The binder covers a patch of the UPF0146 protein AArcS_2384, from Halobacteria, that is built mostly from loops, with a little strand and helix. Glycine, proline and leucine give part of this surface a nonpolar character, and both acidic side chains and arginines lie close by.

The target sequence is: MPHTDSAAIADRLARFDRVVEVGVGRRPDVAGALADRGVTVTATDITPREGPENVEFVLDDITDPTPEVYADADAIYALDLPPELHRPTAGVAREHDAVFVFTTLGGDPPAIPVERETLPTETLYWAREGPS

The starting design, an 83-residue minibinder, is: DYISDDLRDDMEEFARDNGLDFLFDYLIDNYGRRPTWREFADFFDDLSDEILYDIERFFRRFGRRDRRLMSFYRMFYWQYGRF

Structure prediction before any mutation:
């Protein structure tokens, strides 16, 4: 059952009060599920996107971030994140003291230190905190 | 890095047969250069869901046969992956 992991990912992220999704694309399923659970969700992309009424959308490029988007985020997450964006996104999360969580496409290895959590069809990567 | 002749020929044939010559031309023209995420997104702007589906089929078939094509596949999938 491809795409059943949206609920599992939402279950793991629902402990946070405020989250930001980077690169929501055409798949707002996790964001919607989190918002339905009462999480404050902001979804970002470099292209305008339509999405659930209970999810705020902000046009933003993670490689040239608008700090206000991330300022109060407890966690930043990204799905199928390309490897070249692992370090830049981790940098934004570190600057804002946010937890960083992501998945990758087709078994791509993470480019940053992570802890792994196995889901039914994919791996959820939890970025490790760097030196303080 | 240059794309192999065999892969190029296979891609061109598939593109011609599926109305994707524009994609083939784009990928060949940009093979040696990395577009920014904005440049890449602009190329695919306003394409119909049917065309985006056919592009995903193209990348599923060829994207893993070459490191540079795989990079384009990752960029496409992140923004338009759906299935």
């Amino acid at each position: 059952m491809p795409h059943t992991d949206s609920a599992a990912i939402a279950d793991r992220l629902a402990r946070f009060d405020r989250v930001v999704e980077v690169g929501v694309g055409r798949r707002p399923d996790v964001a919607g599920a989190l918002a339905d659970r009462g999480v404050t969700v902001t979804a970002t992309d470099i292209t305008p996107r339509e999405g659930p009424e209970n999810v705020e959308f902000v046009l933003d490029d993670i490689t040239d971030p608008t700090p206000e988007v991330y300022a109060d985020a407890d966690a930043i997450y990204a799905l199928d994140l390309p490897p070249e964006l692992h370090r830049p996104t981790a940098g934004v999360a570190r600057e804002h003291d946010a937890v960083f969580v992501f998945t990758t496409l087709g078994g791509d290895p993470p480019a940053i230190p992570v802890e792994r959590e196995t889901l039914p069809t994919e791996t959820l990567y939890w970025a490790r905190e760097g030196p303080s | 890095d240059y794309i192999s002749d065999d892969l190029r020929d296979d891609m061109e044939e598939f593109a011609r047969d599926n109305g994707l010559d524009f994609l083939f031309d784009y990928l060949i023209d940009n093979y040696g250069r990395r577009p920014t995420w904005r440049e890449f997104a602009d190329f695919f702007d306003d394409l119909s869901d049917e065309i985006l589906y056919d592009i995903e089929r193209f990348f599923r078939r060829f994207g893993r046969r070459d490191r540079r094509l795989m990079s384009f596949y990752r960029m496409f999938y992140w923004q338009y992956g759906r299935f």

All structures and all effects on binding described here come from computation, and none has been measured.

In the starting model, the binder's helix 5 lays W78 against the target's V22, G23, D80, L81, P82 and L85, while Y77 and R74 of the same helix meet target L105. Helix 3 contributes W37 and R38, and helix 4 contributes D49. Mutations are always in the binder, and each mutant is made from the running best and compared with it.

The predicted effect of W37→K on binding is unfavorable. The tryptophan rests against target P82, E84 and L85, and with lysine the binder cannot be placed reliably. A flexible lysine probably makes a poor substitute for the ring against this surface.

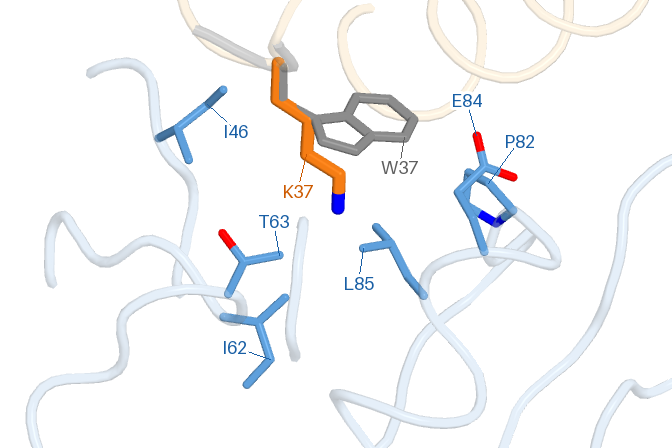
W37→K laid onto the earlier pose, with the old side chain gray, the new one orange, and target residues including P82, E84 and L85 blue. Here and below, any dashes link polar atoms that lie close in one sampled model; the text follows the consensus of the predictions, so the two can differ.

Carrying L52→Y and R74→A, the binder is predicted to hold the target more weakly than the running best does. L52 only grazes target R26, whereas R74 lies against target P83 and L105 and forms a salt bridge with D108. The mutant's placement is uncertain. Losing the arginine is a plausible cause, but the tyrosine may contribute.

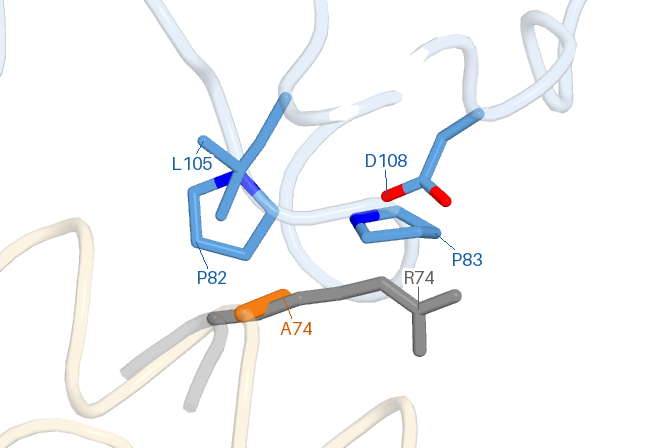
R74→A beside target P82, P83, L105 and D108.

The D49→I change seems to hurt modelled binding. D49 pairs with target R26, and without it no dependable arrangement emerges. Isoleucine cannot answer an arginine's positive charge, which suggests that this salt bridge matters.

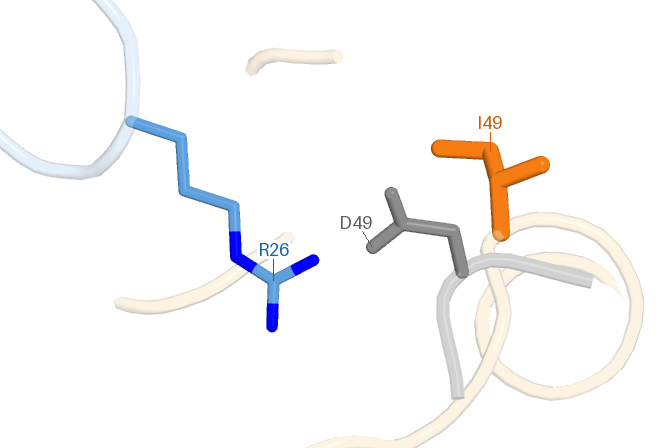
D49→I beside target R26.

For D25→N, the computed effect on binding is about nil. This position in helix 2 makes no lasting contact with the target as either acid or amide. Elsewhere, binder R74 loses touch with target P83 at no evident cost. The starting design remains the running best.

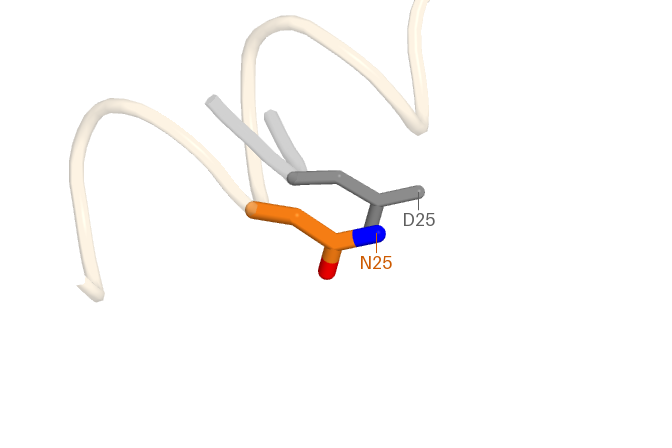
D25→N, with no target residue near enough to draw.

With Y77→L, the binder forms a weaker predicted interaction than the running best. The tyrosine lies against target D80 and L105, and the leucine mutant has no well-defined position. Leucine could suit the nonpolar L105, but it lacks a flat ring and offers the aspartate no polar partner; either shortcoming might matter.

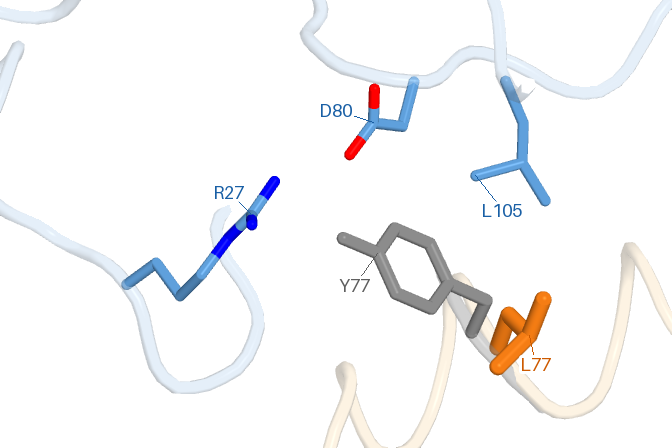
Y77→L among target R27, D80 and L105.

The Y77→H change seems to help predicted binding. Histidine keeps the contacts with target D80 and L105 and adds a hydrogen bond to D80, although binder R74 leaves target L105. The smaller ring apparently puts a donor where the carboxylate can use it. This mutant becomes the running best.

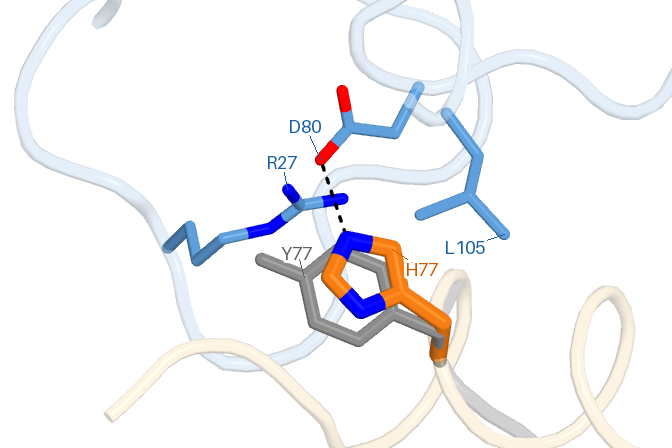
Y77→H among target R27, D80 and L105.

The computed effect of R74→G with Q79→N is strongly unfavorable. R74 had touched target P83 and paired with D108, Q79 had bonded through its backbone to target R49, and the complex is now poorly defined. Glycine removes the charged side chain and tends to loosen helices, but its share cannot be separated from that of asparagine.

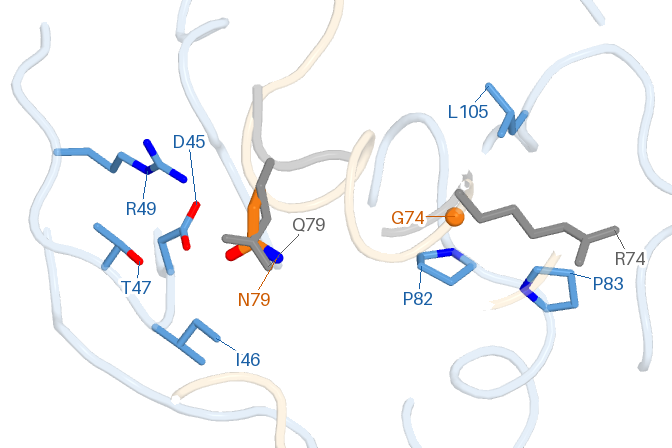
R74→G and Q79→N, with target residues including I46, R49, P83 and L105.

Carrying D49→Q and L52→D, the binder is expected to bind far more weakly than the running best. Both original residues engage target R26, D49 by charge and L52 by packing, and the mutant finds no reliable fit. An acid at position 52 apparently cannot stand in for that combination.

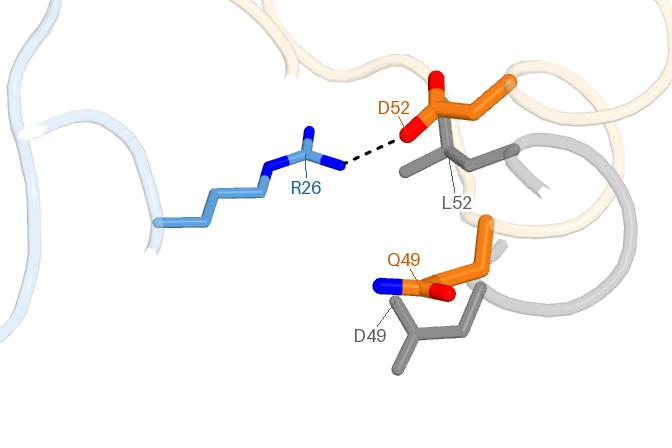
D49→Q and L52→D beside target R26.

The H77→K change seems to hurt badly in the prediction. Histidine had hydrogen-bonded to target D80 while touching L105, and lysine leaves the docking unresolved. A positive charge near an aspartate looks attractive on paper, but this site seems to prefer a donor held in a compact ring.

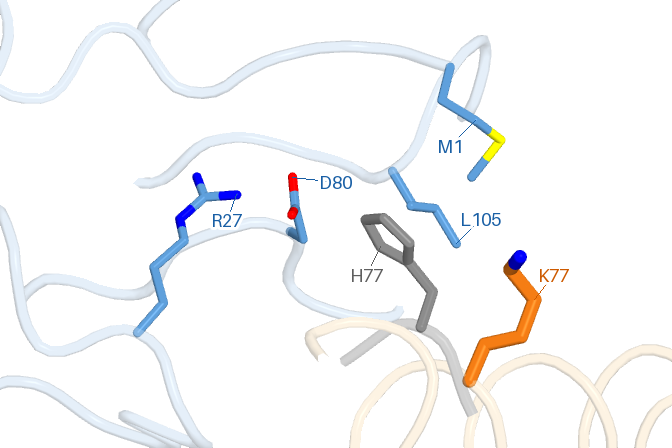
H77→K among target M1, R27, D80 and L105.

For W78→D, the predicted effect on binding is very unfavorable. The tryptophan covers target V22, G23, L81, P82 and L85 and donates a hydrogen bond to the backbone of L79. Aspartate yields no trustworthy complex, probably because it gives up that coverage and brings a charge to a largely nonpolar pocket.

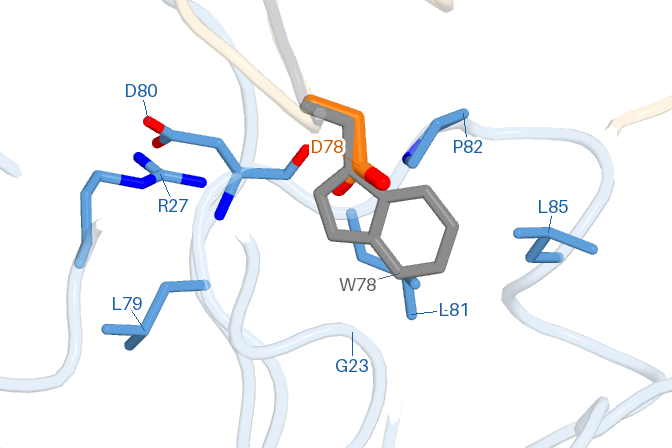
W78→D laid onto the earlier pose, with target residues including G23, L79, L81, P82 and L85.

With Q79→W and R82→D, the modelled interaction is far weaker than that of the running best. Q79 had made its backbone bond to target R49, and R82, in a binder loop, had leaned on target R27 despite their like charges. Reversing that charge might look helpful, yet the mutant cannot be positioned with confidence. Lost packing or the bulk of tryptophan could be responsible.

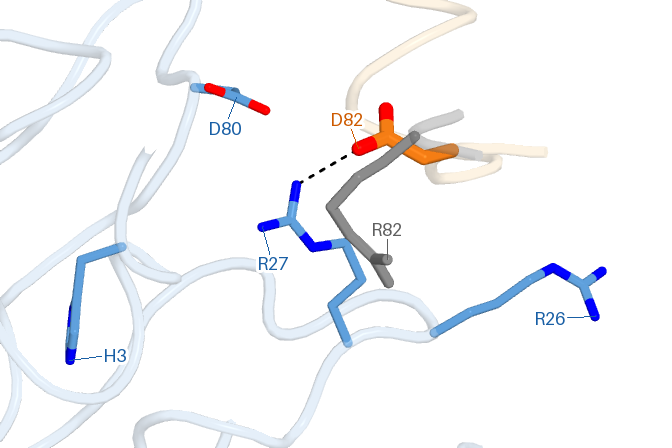
R82→D near target H3, R26, R27 and D80.

The Q79→E change seems to hurt predicted binding severely, leaving the binder's placement uncertain. The bond from Q79 to target R49 uses the binder's backbone, which glutamate also has, so the contacts do not explain this result.

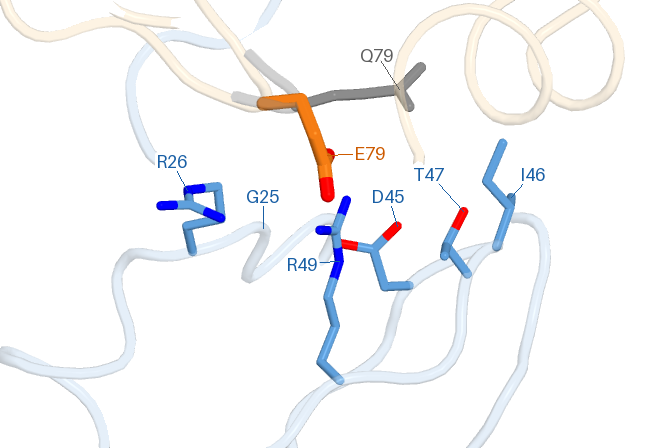
Q79→E laid onto the earlier pose, with target residues including D45, I46, T47 and R49.

The computed effect of W78→F with Y80→W is strongly favorable. Phenylalanine gives up target V22 and the bond to L79, but keeps G23, L81, P82 and L85, touches D80, and bonds through its own backbone to target R27. Where Y80 rested on target R26, W80 only brushes R26 and R49.

Elsewhere, binder W37, A41 and M75 gain contacts with target I62, I46 and P82, respectively. Binder R82 no longer holds its charge close to target R27, and binder R64 loses a bond to the backbone of target G106. The gain may reflect a resettling of the whole interface, and neither mutation can be credited alone. Both pass into the new running best.

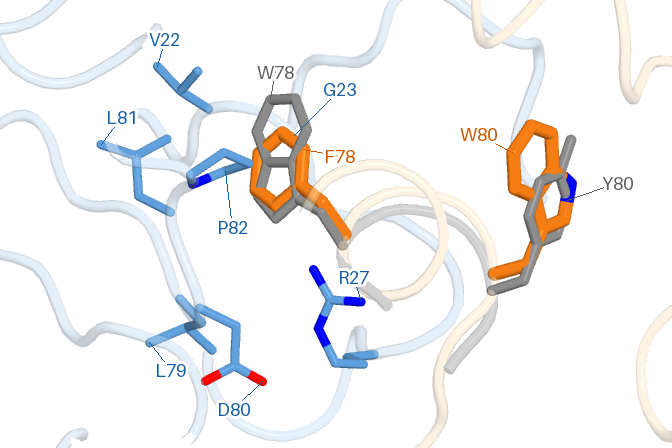
W78→F and Y80→W, with target residues including G23, R27, D80, L81 and P82.

Carrying M70→W and R74→M, the binder has a far weaker predicted interaction than the running best. M70 had only skimmed target L105 and D108, and W70 now hydrogen-bonds to D108. M74 preserves the packing against target P83 and D108 but cannot form the salt bridge. This suggests that the charge at 74 matters, though the tryptophan could carry its own cost.

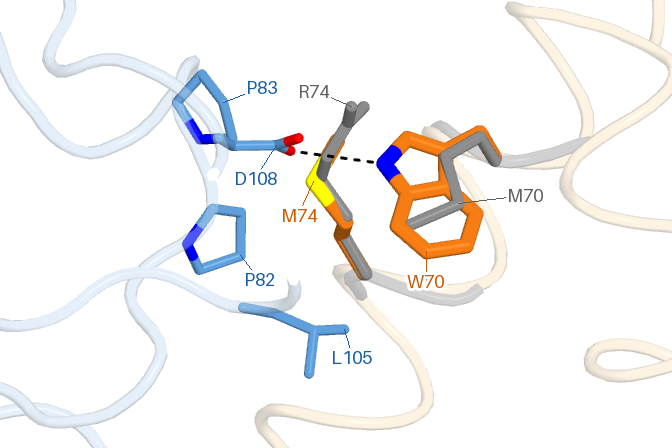
M70→W and R74→M beside target P82, P83, L105 and D108.

The W80→D change seems to hurt greatly in the model. W80 has only light contact with target R26 and R49, and an acid might be expected to suit those arginines, yet no convincing complex forms. The contacts leave this loss unexplained.

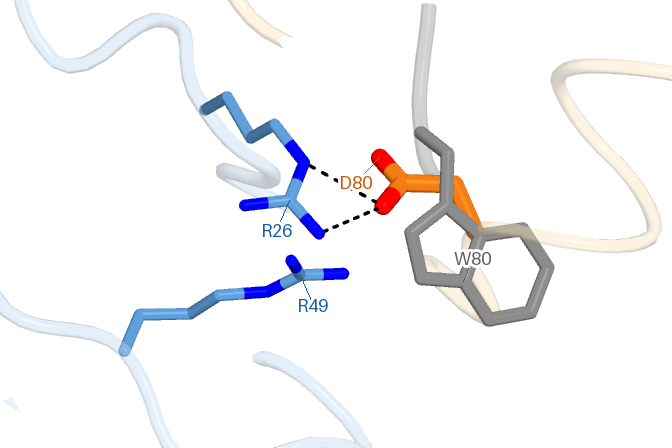
W80→D near target R26 and R49.

For F78→Y, the predicted effect on binding is strongly unfavorable. Tyrosine keeps the ring's contacts and bonds to the backbone of target V22, but the bond to target R27 disappears. The binder shifts, and its W37 loses target G23, I46 and D61. Accommodating a hydroxyl at the ring's tip seems to cost more elsewhere than the new bond returns.

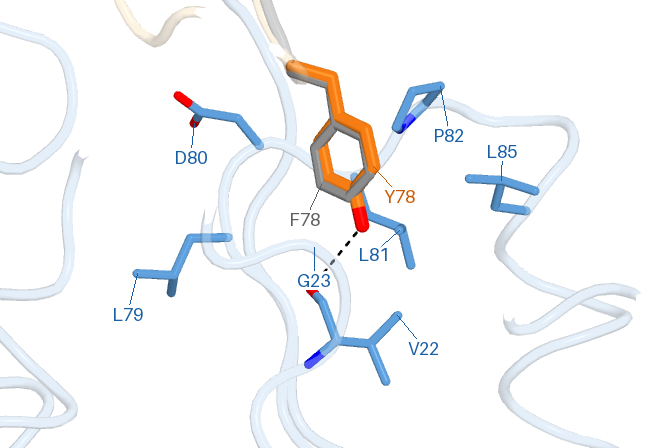
F78→Y among target residues including V22, G23, L81, P82 and L85.

With W37→I and W80→Y, the binder is expected to bind far more weakly than the running best. Isoleucine retains target I46 and L85 but loses G23, D61 and I62, while Y80 settles against target R26. Binder A41 also leaves target I46, and binder S71 and M75 leave target E84. Either the shorter reach at 37 or the reversal at 80 could account for the decline.

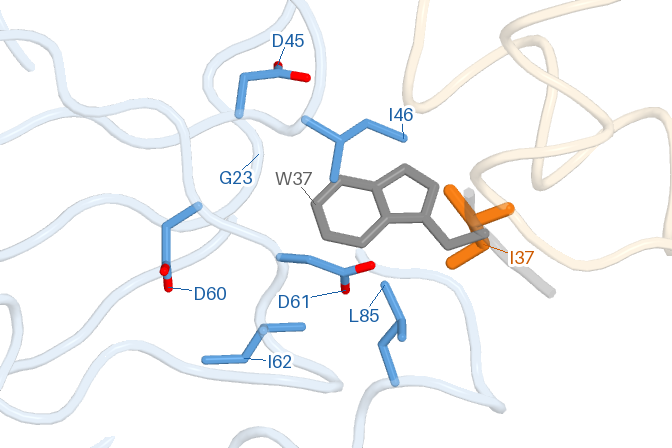
W37→I among target residues including G23, I46, D61, I62 and L85.

The W37→R change seems to help predicted binding. Arginine gives up much of the tryptophan's packing but stays against target L85, forms a salt bridge with D61 and hydrogen-bonds to T63. Binder R38 trades its own bridge to target D61 for a bond to the backbone of target I46, and binder W80 gains target T47. Binder A41 and S71 lose their contacts with target I46 and E84.

Since lysine fared worse here, the benefit may come from arginine's reach and its several hydrogen-bond donors, although lysine was tried in an earlier background. This mutation is kept.

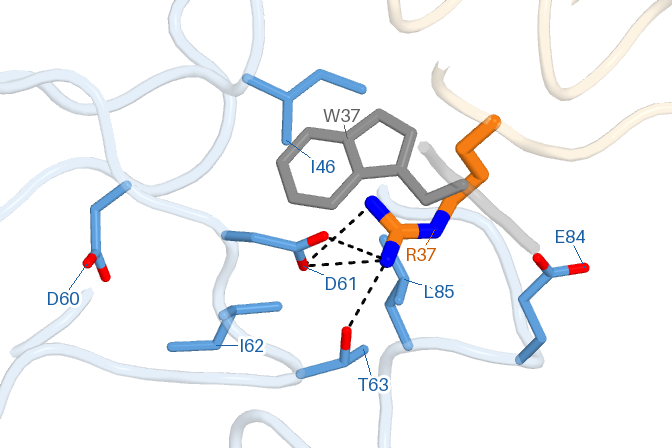
W37→R among target residues including I46, D61, T63 and L85.

The best design overall carries W37→R, Y77→H, W78→F and Y80→W, and its predicted binding is far better than that of the start, with a confidently modelled interface.

Its sequence is: DYISDDLRDDMEEFARDNGLDFLFDYLIDNYGRRPTRREFADFFDDLSDEILYDIERFFRRFGRRDRRLMSFYRMFHFQWGRF

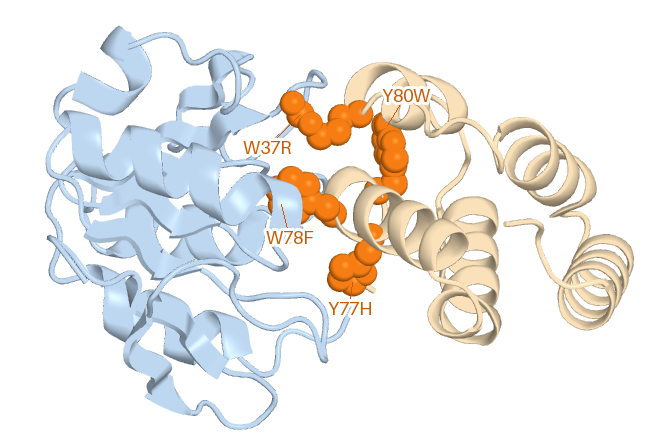
The final complex, with the target pale blue, the binder pale orange, and side chains that differ from the start as orange spheres.

Against this target, the predictions favor an aromatic center on binder helix 5, flanked by well-placed charges. Phenylalanine at 78 suits the pocket formed by target G23, L81 and P82, in combination with tryptophan at 80, and histidine at 77 serves both target D80 and L105. Around them, the models favor arginine at 37 for target D61 and T63, aspartate at 49 for target R26, and glutamine retained at 79. Arginine at 74, facing target D108, and leucine at 52 also look worth keeping, though the evidence for both comes only from double mutants.

The predictions disfavor acids at binder positions 78, 79 and 80, tyrosine at 78, leucine or lysine at 77, lysine at 37 and isoleucine at 49. They reward a new charge or hydrogen bond only when the side chain carrying it also appears to fit its surroundings.